The starting design is a nanobody that sits against a quinol monooxygenase from Amycolatopsis, with its CDR2 loop on the enzyme's helices and its CDR3 loop reaching from a helix to a neighbouring strand. All structures and effects on binding here are computed estimates, not measurements.

Target sequence: MTVAQIAYIRPKAGKEAEVEQLLRGLVDAARQEEGTLLYLLNKREDEFVFYEMFADLDALKVHSGNDALRGLVARADELLEGGITVDKVSYIDGAGRFN

Starting nanobody: DVQLVESGGGLVQAGGSLRVSCAASGRTDDILLVGWFRQAPGKEREFVAAIFIISEVTYYADSVKGRFTISRDSAKNTVYLQMNSLKPEDTAVYYCAAVEDGRKFTLKRPDTYDYWGQGTQVTVSS

Backbone model:
């Protein structure tokens, strides 16, 4: 079953550049994960938003255990305003044309 | 609401092992992660370990890495903390806590956890 979720990450003041670099590292790790179907990093004002899709639960477990994400979660108190939010959603349908 | 009940605490000799349990009831489908904290007399509550319910990814405080293992039994809605190679410094009240799905979290900060158990005493004698 496809797994979909949305993650929200707000850097603390003065940590914006460091956090963006770490989040780009998450995208790099996701590129190497065969079961990560979609991993989009977006930004609004001072908050980053990930749209994420995984082929199944095993793919989510592989992603959740990668070194980049583990490093971010371990440093969330240092780097992030209030921490990380993850909204679980149910995939229904989608279309995409990426260039 | 979610209720959390710890059990399994007790007195154990240094070098020994003990397993504490955290049984969850109520709206348990809404739990993102469960963490263990501990509080020694005169000290602040400190992070010990956490497990994400769906992914089962685990995190540990440096002071317990290699000695403690957090795990869960989904059929029983129970999270375990296996504590090996116990030291007198591990003496504390151990609390389990849970973060609800969709809530903001930072693992190590108690104030980001939505639900708390009442605690179980672990005493490690020298």
């Amino acid at each position: 079953m496809t797994v979909a979720q949305i993650a929200y990450i707000r850097p603390k003041a003065g940590k914006e550049a460091e956090v963006e670099q770490l989040l780009r590292g998450l995208v790099d790790a996701a590129r190497q994960e065969e079961g990560t179907l979609l991993y989009l990093l977006n930004k609004r004002e001072d908050e980053f938003v990930f749209y994420e899709m995984f082929a199944d639960l095993d793919a989510l477990k592989v992603h959740s255990g990668n070194d980049a994400l583990r490093g971010l979660v371990a440093r969330a108190d240092e780097l992030l305003e209030g921490g990380i939010t993850v909204d679980k959603v149910s995939y229904i349908d989608g279309a995409g044309r990426f260039n | 609401d979610v209720q959390l009940v710890e059990s399994g605490g007790g007195l154990v000799q240094a070098g020994g092992s003990l397993r504490v349990s955290c049984a969850a009831s109520g709206r348990t489908d809404d739990i993102l992660l469960v963490g263990w904290f501990r509080q020694a007399p005169g000290k602040e509550r400190e992070f010990v370990a956490a497990i994400f319910i769906i992914s089962e990814v685990t995190y540990y405080a440096d002071s317990v890495k290699g000695r403690f293992t957090i795990s869960r039994d989904s059929a029983k809605n129970t999270v375990y903390l296996q504590m090996n190679s116990l030291k007198p410094e591990d003496t504390a009240v151990y609390y389990c806590a849970a973060v609800e799905d969709g809530r903001k979290f930072t693992l190590k900060r108690p104030d980001t956890y939505d639900y708390w158990g009442q605690g179980t005493q672990v005493t490690v004698s020298s």

In CDR2, S55 rests on target K61, V57 on target S64, and Y59 on target R70 and V73, while the backbone of T58 hydrogen-bonds to that same arginine. In CDR3, G102 and F105 pair backbone to backbone with target V86 and I84, respectively, and F105 also packs against I84. Binder D101 forms a salt bridge with target K88, and binder K104 lies over the target loop at G82 and G83. Binder T106, L107 and R109 cover the target's helical V73, A76 and D77. This design is the initial baseline.

Problem: What does R103I/F105Y/L107I in CDR3 do?

Solution: It is predicted to be strongly deleterious. Binder F105 and L107 originally lie against target I84 and V73, with R103 only grazing the strand, but the variant cannot be placed reliably. An added hydroxyl or altered branching may fit these nonpolar spots poorly, though no single edit can be blamed.

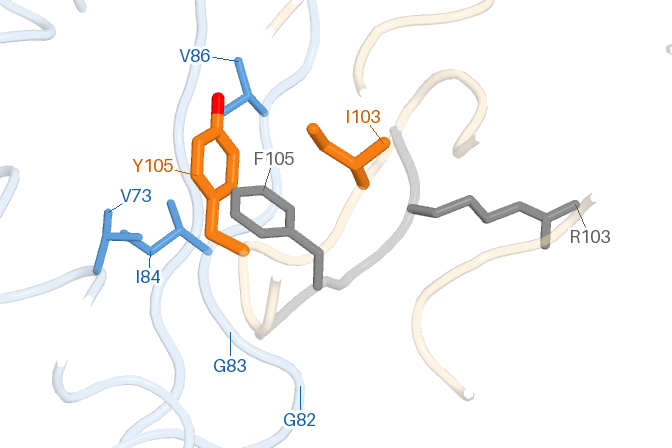
F105Y and R103I near target V73, I84 and V86, with old side chains gray, new ones orange and target residues blue. These views use one predicted model apiece and draw its polar contacts as dashes; only those that persist from model to model count as bonds in the text.

Problem: How does V57L/Y59I/R103S fare?

Solution: The prediction is strongly deleterious, and no dependable pose emerges. The variant enlarges the side chain on target S64, removes the ring lying on target R70 and V73, and shortens a peripheral arginine. Disturbed helix packing is a plausible cause.

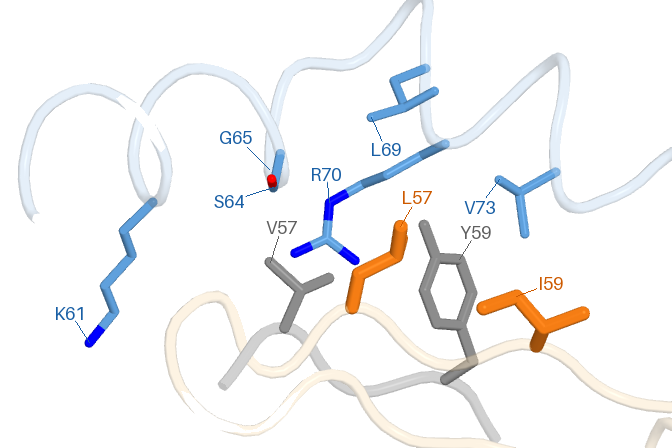
V57L and Y59I beside target S64, R70 and V73.

Problem: What follows from K104Q in CDR3?

Solution: This edit is predicted to be beneficial and joins the baseline. Glutamine covers target G82 and G83 just as lysine does, so the contacts leave the gain unexplained. A neutral amide may suit the exposed backbone of this glycine loop better than a positive charge.

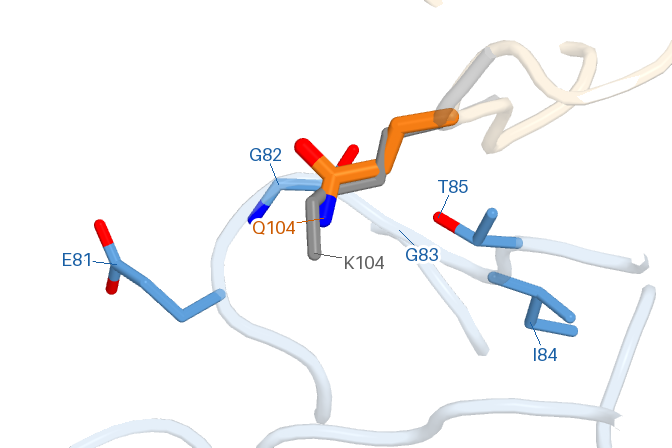
K104Q at the target loop of E81, G82 and G83.

Problem: What is the effect of Y59F in CDR2?

Solution: It is predicted to be strongly deleterious. Phenylalanine still lies against target R70 and V73, and only the tyrosine hydroxyl is missing. That group appears to matter, although the contacts do not show why.

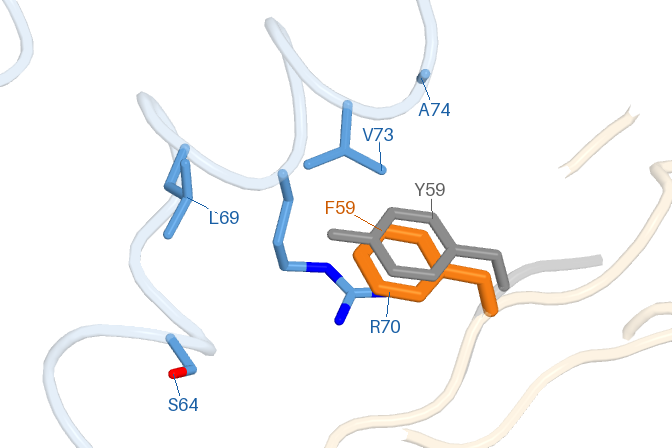
Y59F beside target L69, R70 and V73.

Problem: How does Y59W/F105Y/R109E compare with the baseline?

Solution: A strongly deleterious effect is predicted, with the binder's placement left uncertain. The rings facing target R70, V73 and I84 grow, and the arginine against target D77 becomes an acid. Crowding and charge repulsion could both contribute.

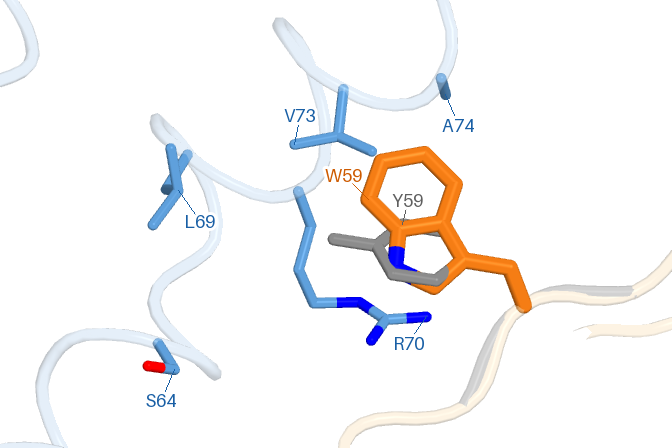
Y59W near target R70 and V73, with the variant laid onto the earlier design's pose.

Problem: What happens with I54T/V57I/G102N?

Solution: The variant is predicted to be strongly deleterious and has no trustworthy pose. In the baseline, V57 meets target S64, while I54 and G102 only brush the target. Extra bulk at binder position 57, or loss of glycine's flexibility beside the target strand, might be responsible, but the edits are not separated.

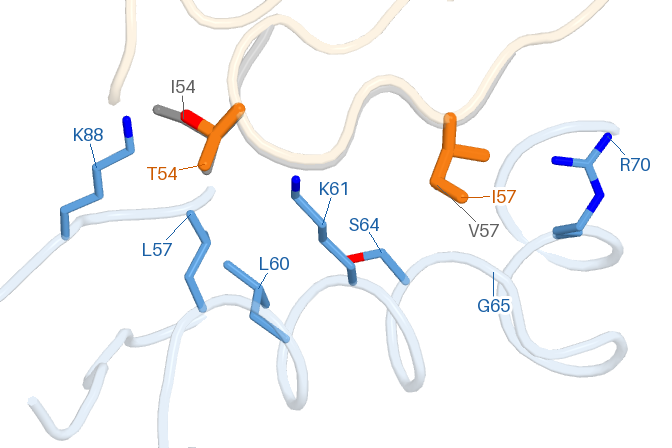
I54T and V57I near target L60, S64 and K88, with the variant laid onto the earlier design's pose.

Problem: What does I54T/D101N/R103G do?

Solution: It is predicted to be beneficial, and all three edits enter the baseline. Where isoleucine hardly made contact, T54 packs against target L60 and hydrogen-bonds to target K88. Binder N101 trades the salt bridge for packing on target D87 and K88 and a hydrogen bond to the lysine's backbone. Binder G103 stays peripheral.

CDR1 also joins in: the I31 backbone bonds to target K88, and L32 settles on target V86 and K88. The gain plausibly reflects this shared hold around the lysine.

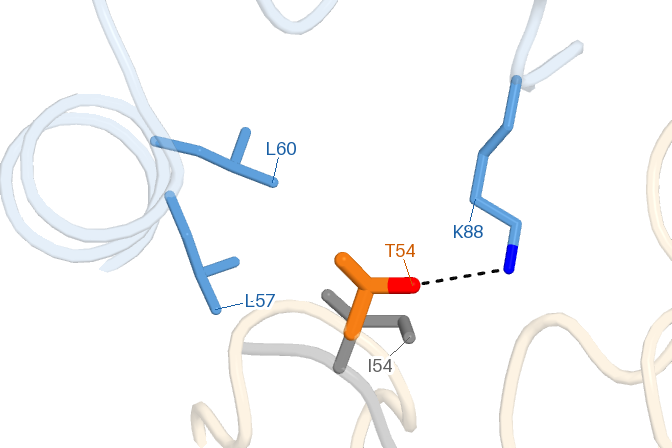
I54T among target L57, L60 and K88.

Problem: How does S55G/Q104R/F105T fare?

Solution: This combination is predicted to be strongly deleterious. Baseline S55 touches target L60 and K61, Q104 now bonds to the backbone of target E81, and F105 covers target I84. With all three replaced, no reliable pose remains. Losing the large nonpolar ring is one possible reason.

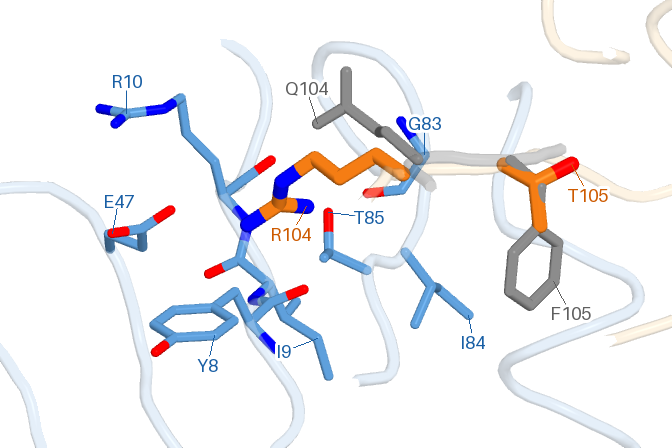
Q104R and F105T near target G83, I84 and T85, with the variant laid onto the earlier design's pose.

Problem: What comes of G103E/T106V in CDR3?

Solution: The pair is predicted to be neutral and is not carried forward. Binder E103 merely skims the strand, as glycine does, while V106 keeps threonine's contact with target D77 but not A76. Binder N101 gains a hydrogen bond to target D87, and the backbones of binder I31 and G102 lose theirs to target K88 and D87. These shifts may roughly cancel.

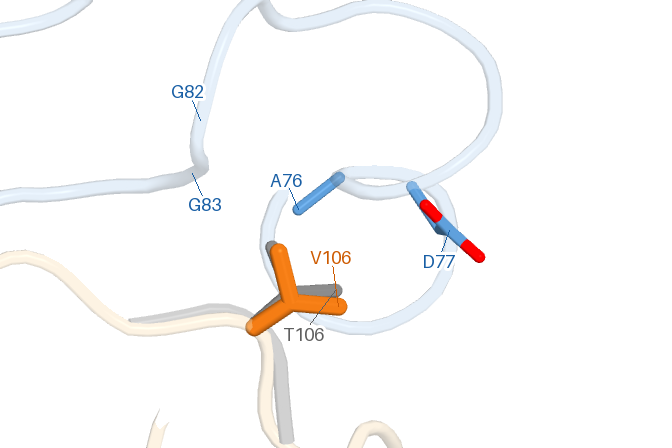
T106V near target A76, D77 and G82.

Problem: What is the effect of F105L in CDR3?

Solution: It is predicted to be strongly deleterious. Leucine retains the backbone bond and packing with target I84, and even reaches target V86. Elsewhere, binder T106 gains contact with target G82, but binder I31 and T54 lose their bonds to target K88, and binder S55 leaves target L60. The phenyl ring may therefore help seat the other loops.

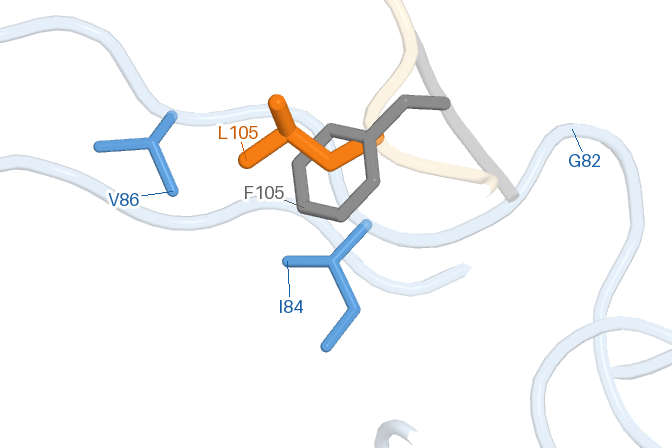
F105L beside target G82, I84 and V86.

Problem: How does T54N/T106G compare with the baseline?

Solution: The predicted effect is strongly deleterious. Binder N54 touches target L57 in place of L60 and K88, and G106 gives up the packing on target A76 and D77. Hydrogen bonds to target D87 and E81 also vanish, as does binder L107's contact with target V73, suggesting that both loops loosen.

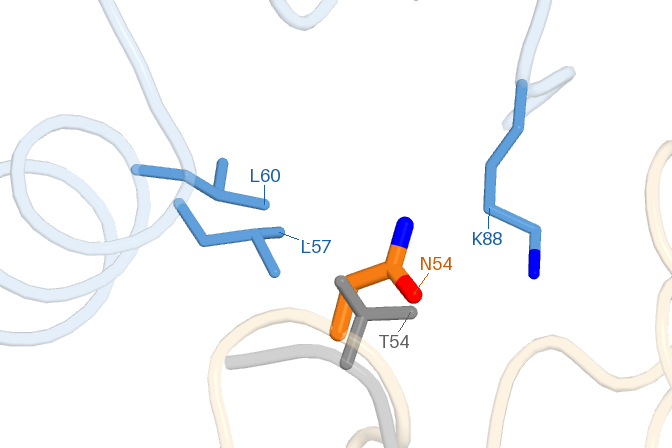
T54N among target L57, L60 and K88.

Problem: What happens with V57G/Y59F/N101M?

Solution: It is predicted to be strongly deleterious, and the binder sits differently. Binder G57 leaves target S64, F59 moves off target R70 to lie on V73, A76 and I84, and M101 abandons the strand for target L60 and K61. These new contacts probably reflect displacement. Y59F is already unfavorable alone, so the other edits' shares are unknown.

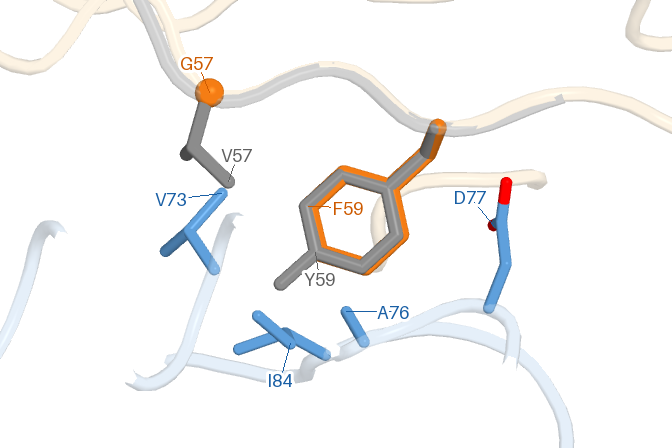
Y59F and V57G near target V73, A76 and I84, with the old binder laid onto the new pose.

Problem: What does V57H/Q104Y/T106Q do?

Solution: A strongly deleterious result is predicted, without a credible pose. Larger side chains replace those fitted against target S64, the E81 to G83 loop, and A76 and D77. These sites may lack room for the combined bulk.

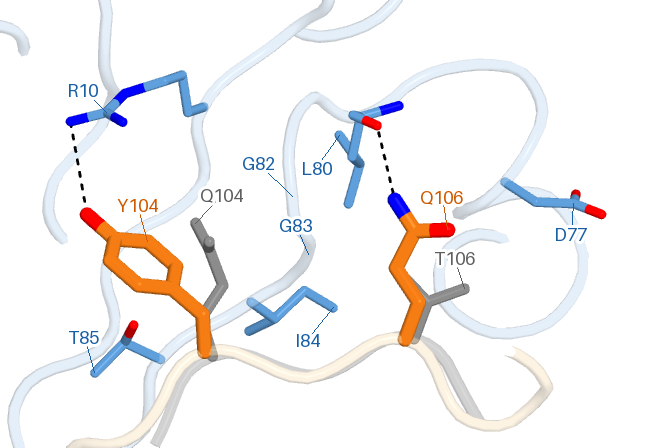
Q104Y and T106Q near target D77, G82 and G83.

Problem: How does T54E/T106V fare?

Solution: The pair is predicted to be beneficial, and both edits join the baseline. Binder E54 keeps target L60, adds L57, and replaces the hydrogen bond to K88 with a salt bridge. Binder V106 again touches only target D77, and the backbone bonds from binder I31 and G102 to target K88 and D87 are again lost.

Glutamate seems well matched, with methylene groups for the leucines and a carboxylate for the lysine. It is the likelier contributor, since T106V also appears in a neutral variant, but neither edit is tested alone.

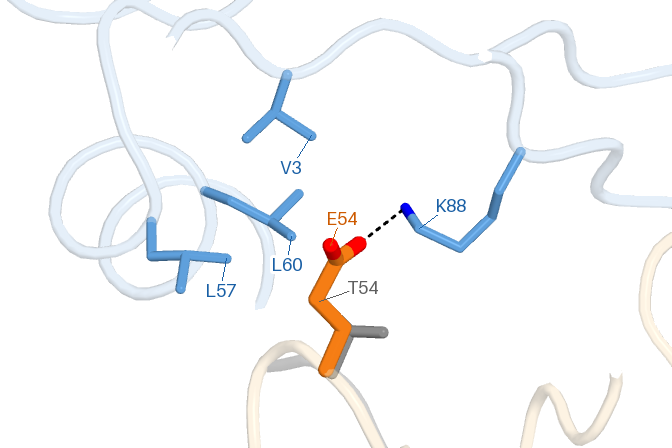
T54E among target V3, L57, L60 and K88.

Problem: What follows from Y59A in CDR2?

Solution: The edit is predicted to be strongly deleterious. Alanine has no lasting contact where tyrosine covers target R70 and V73. Binder E54 also loses its salt bridge and binder S55 leaves target K61, suggesting that tyrosine steadies the whole loop.

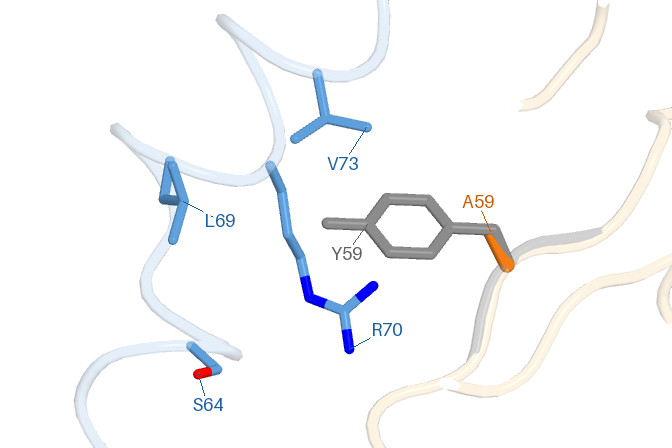
Y59A beside target S64, R70 and V73.

Problem: What is the effect of N101D in CDR3?

Solution: It is predicted to be deleterious, so asparagine stays. Aspartate keeps the packing and backbone hydrogen bond at target K88 but does not recover the original salt bridge. Contact with target D87 disappears, and binder L32 leaves target K88. Repulsion from the acidic target D87 may explain the preference for an amide.

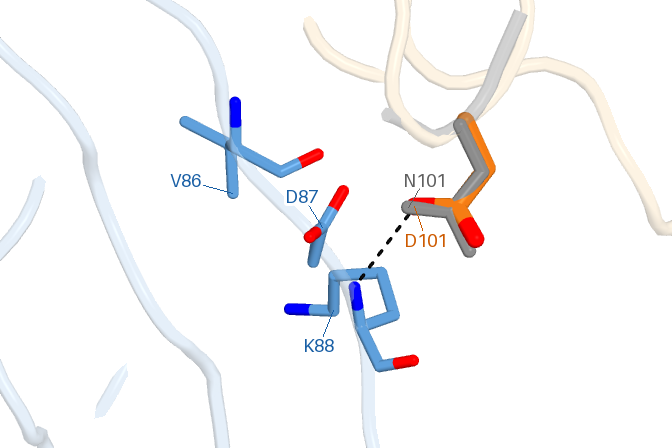
N101D alongside target V86, D87 and K88.

The best design carries I54E/D101N/R103G/K104Q/T106V and is predicted to bind far better than the starting nanobody, with a confidently modelled interface.

Final nanobody: DVQLVESGGGLVQAGGSLRVSCAASGRTDDILLVGWFRQAPGKEREFVAAIFIESEVTYYADSVKGRFTISRDSAKNTVYLQMNSLKPEDTAVYYCAAVENGGQFVLKRPDTYDYWGQGTQVTVSS

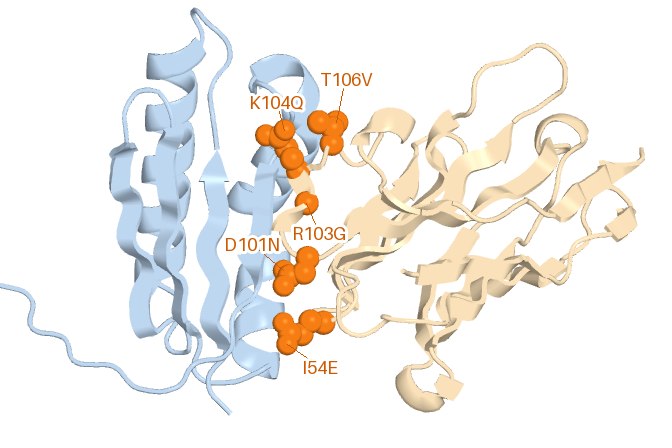
The whole final complex, with the target pale blue, the binder pale orange and side chains that differ from the start as orange spheres.

The predictions favor a binder that holds the target's helices and strand together. Its apparent anchors are tyrosine at 59, against target R70 and V73, and phenylalanine at 105, against target I84 and V86. Around target K88, they favor glutamate at binder position 54 and neutral asparagine at 101, supported by binder L32. Glutamine at 104 suits the target's glycine loop, and a small branched residue at 106, valine or threonine, fits beside target D77.

The best design also keeps binder S55, V57, G102 and L107, and has salt bridges from binder E56 and R109 to target K61 and D77, though none of these positions is tested alone. The predictions argue against replacing either aromatic anchor, even conservatively, restoring the acid at 101, or enlarging several closely packed side chains at once.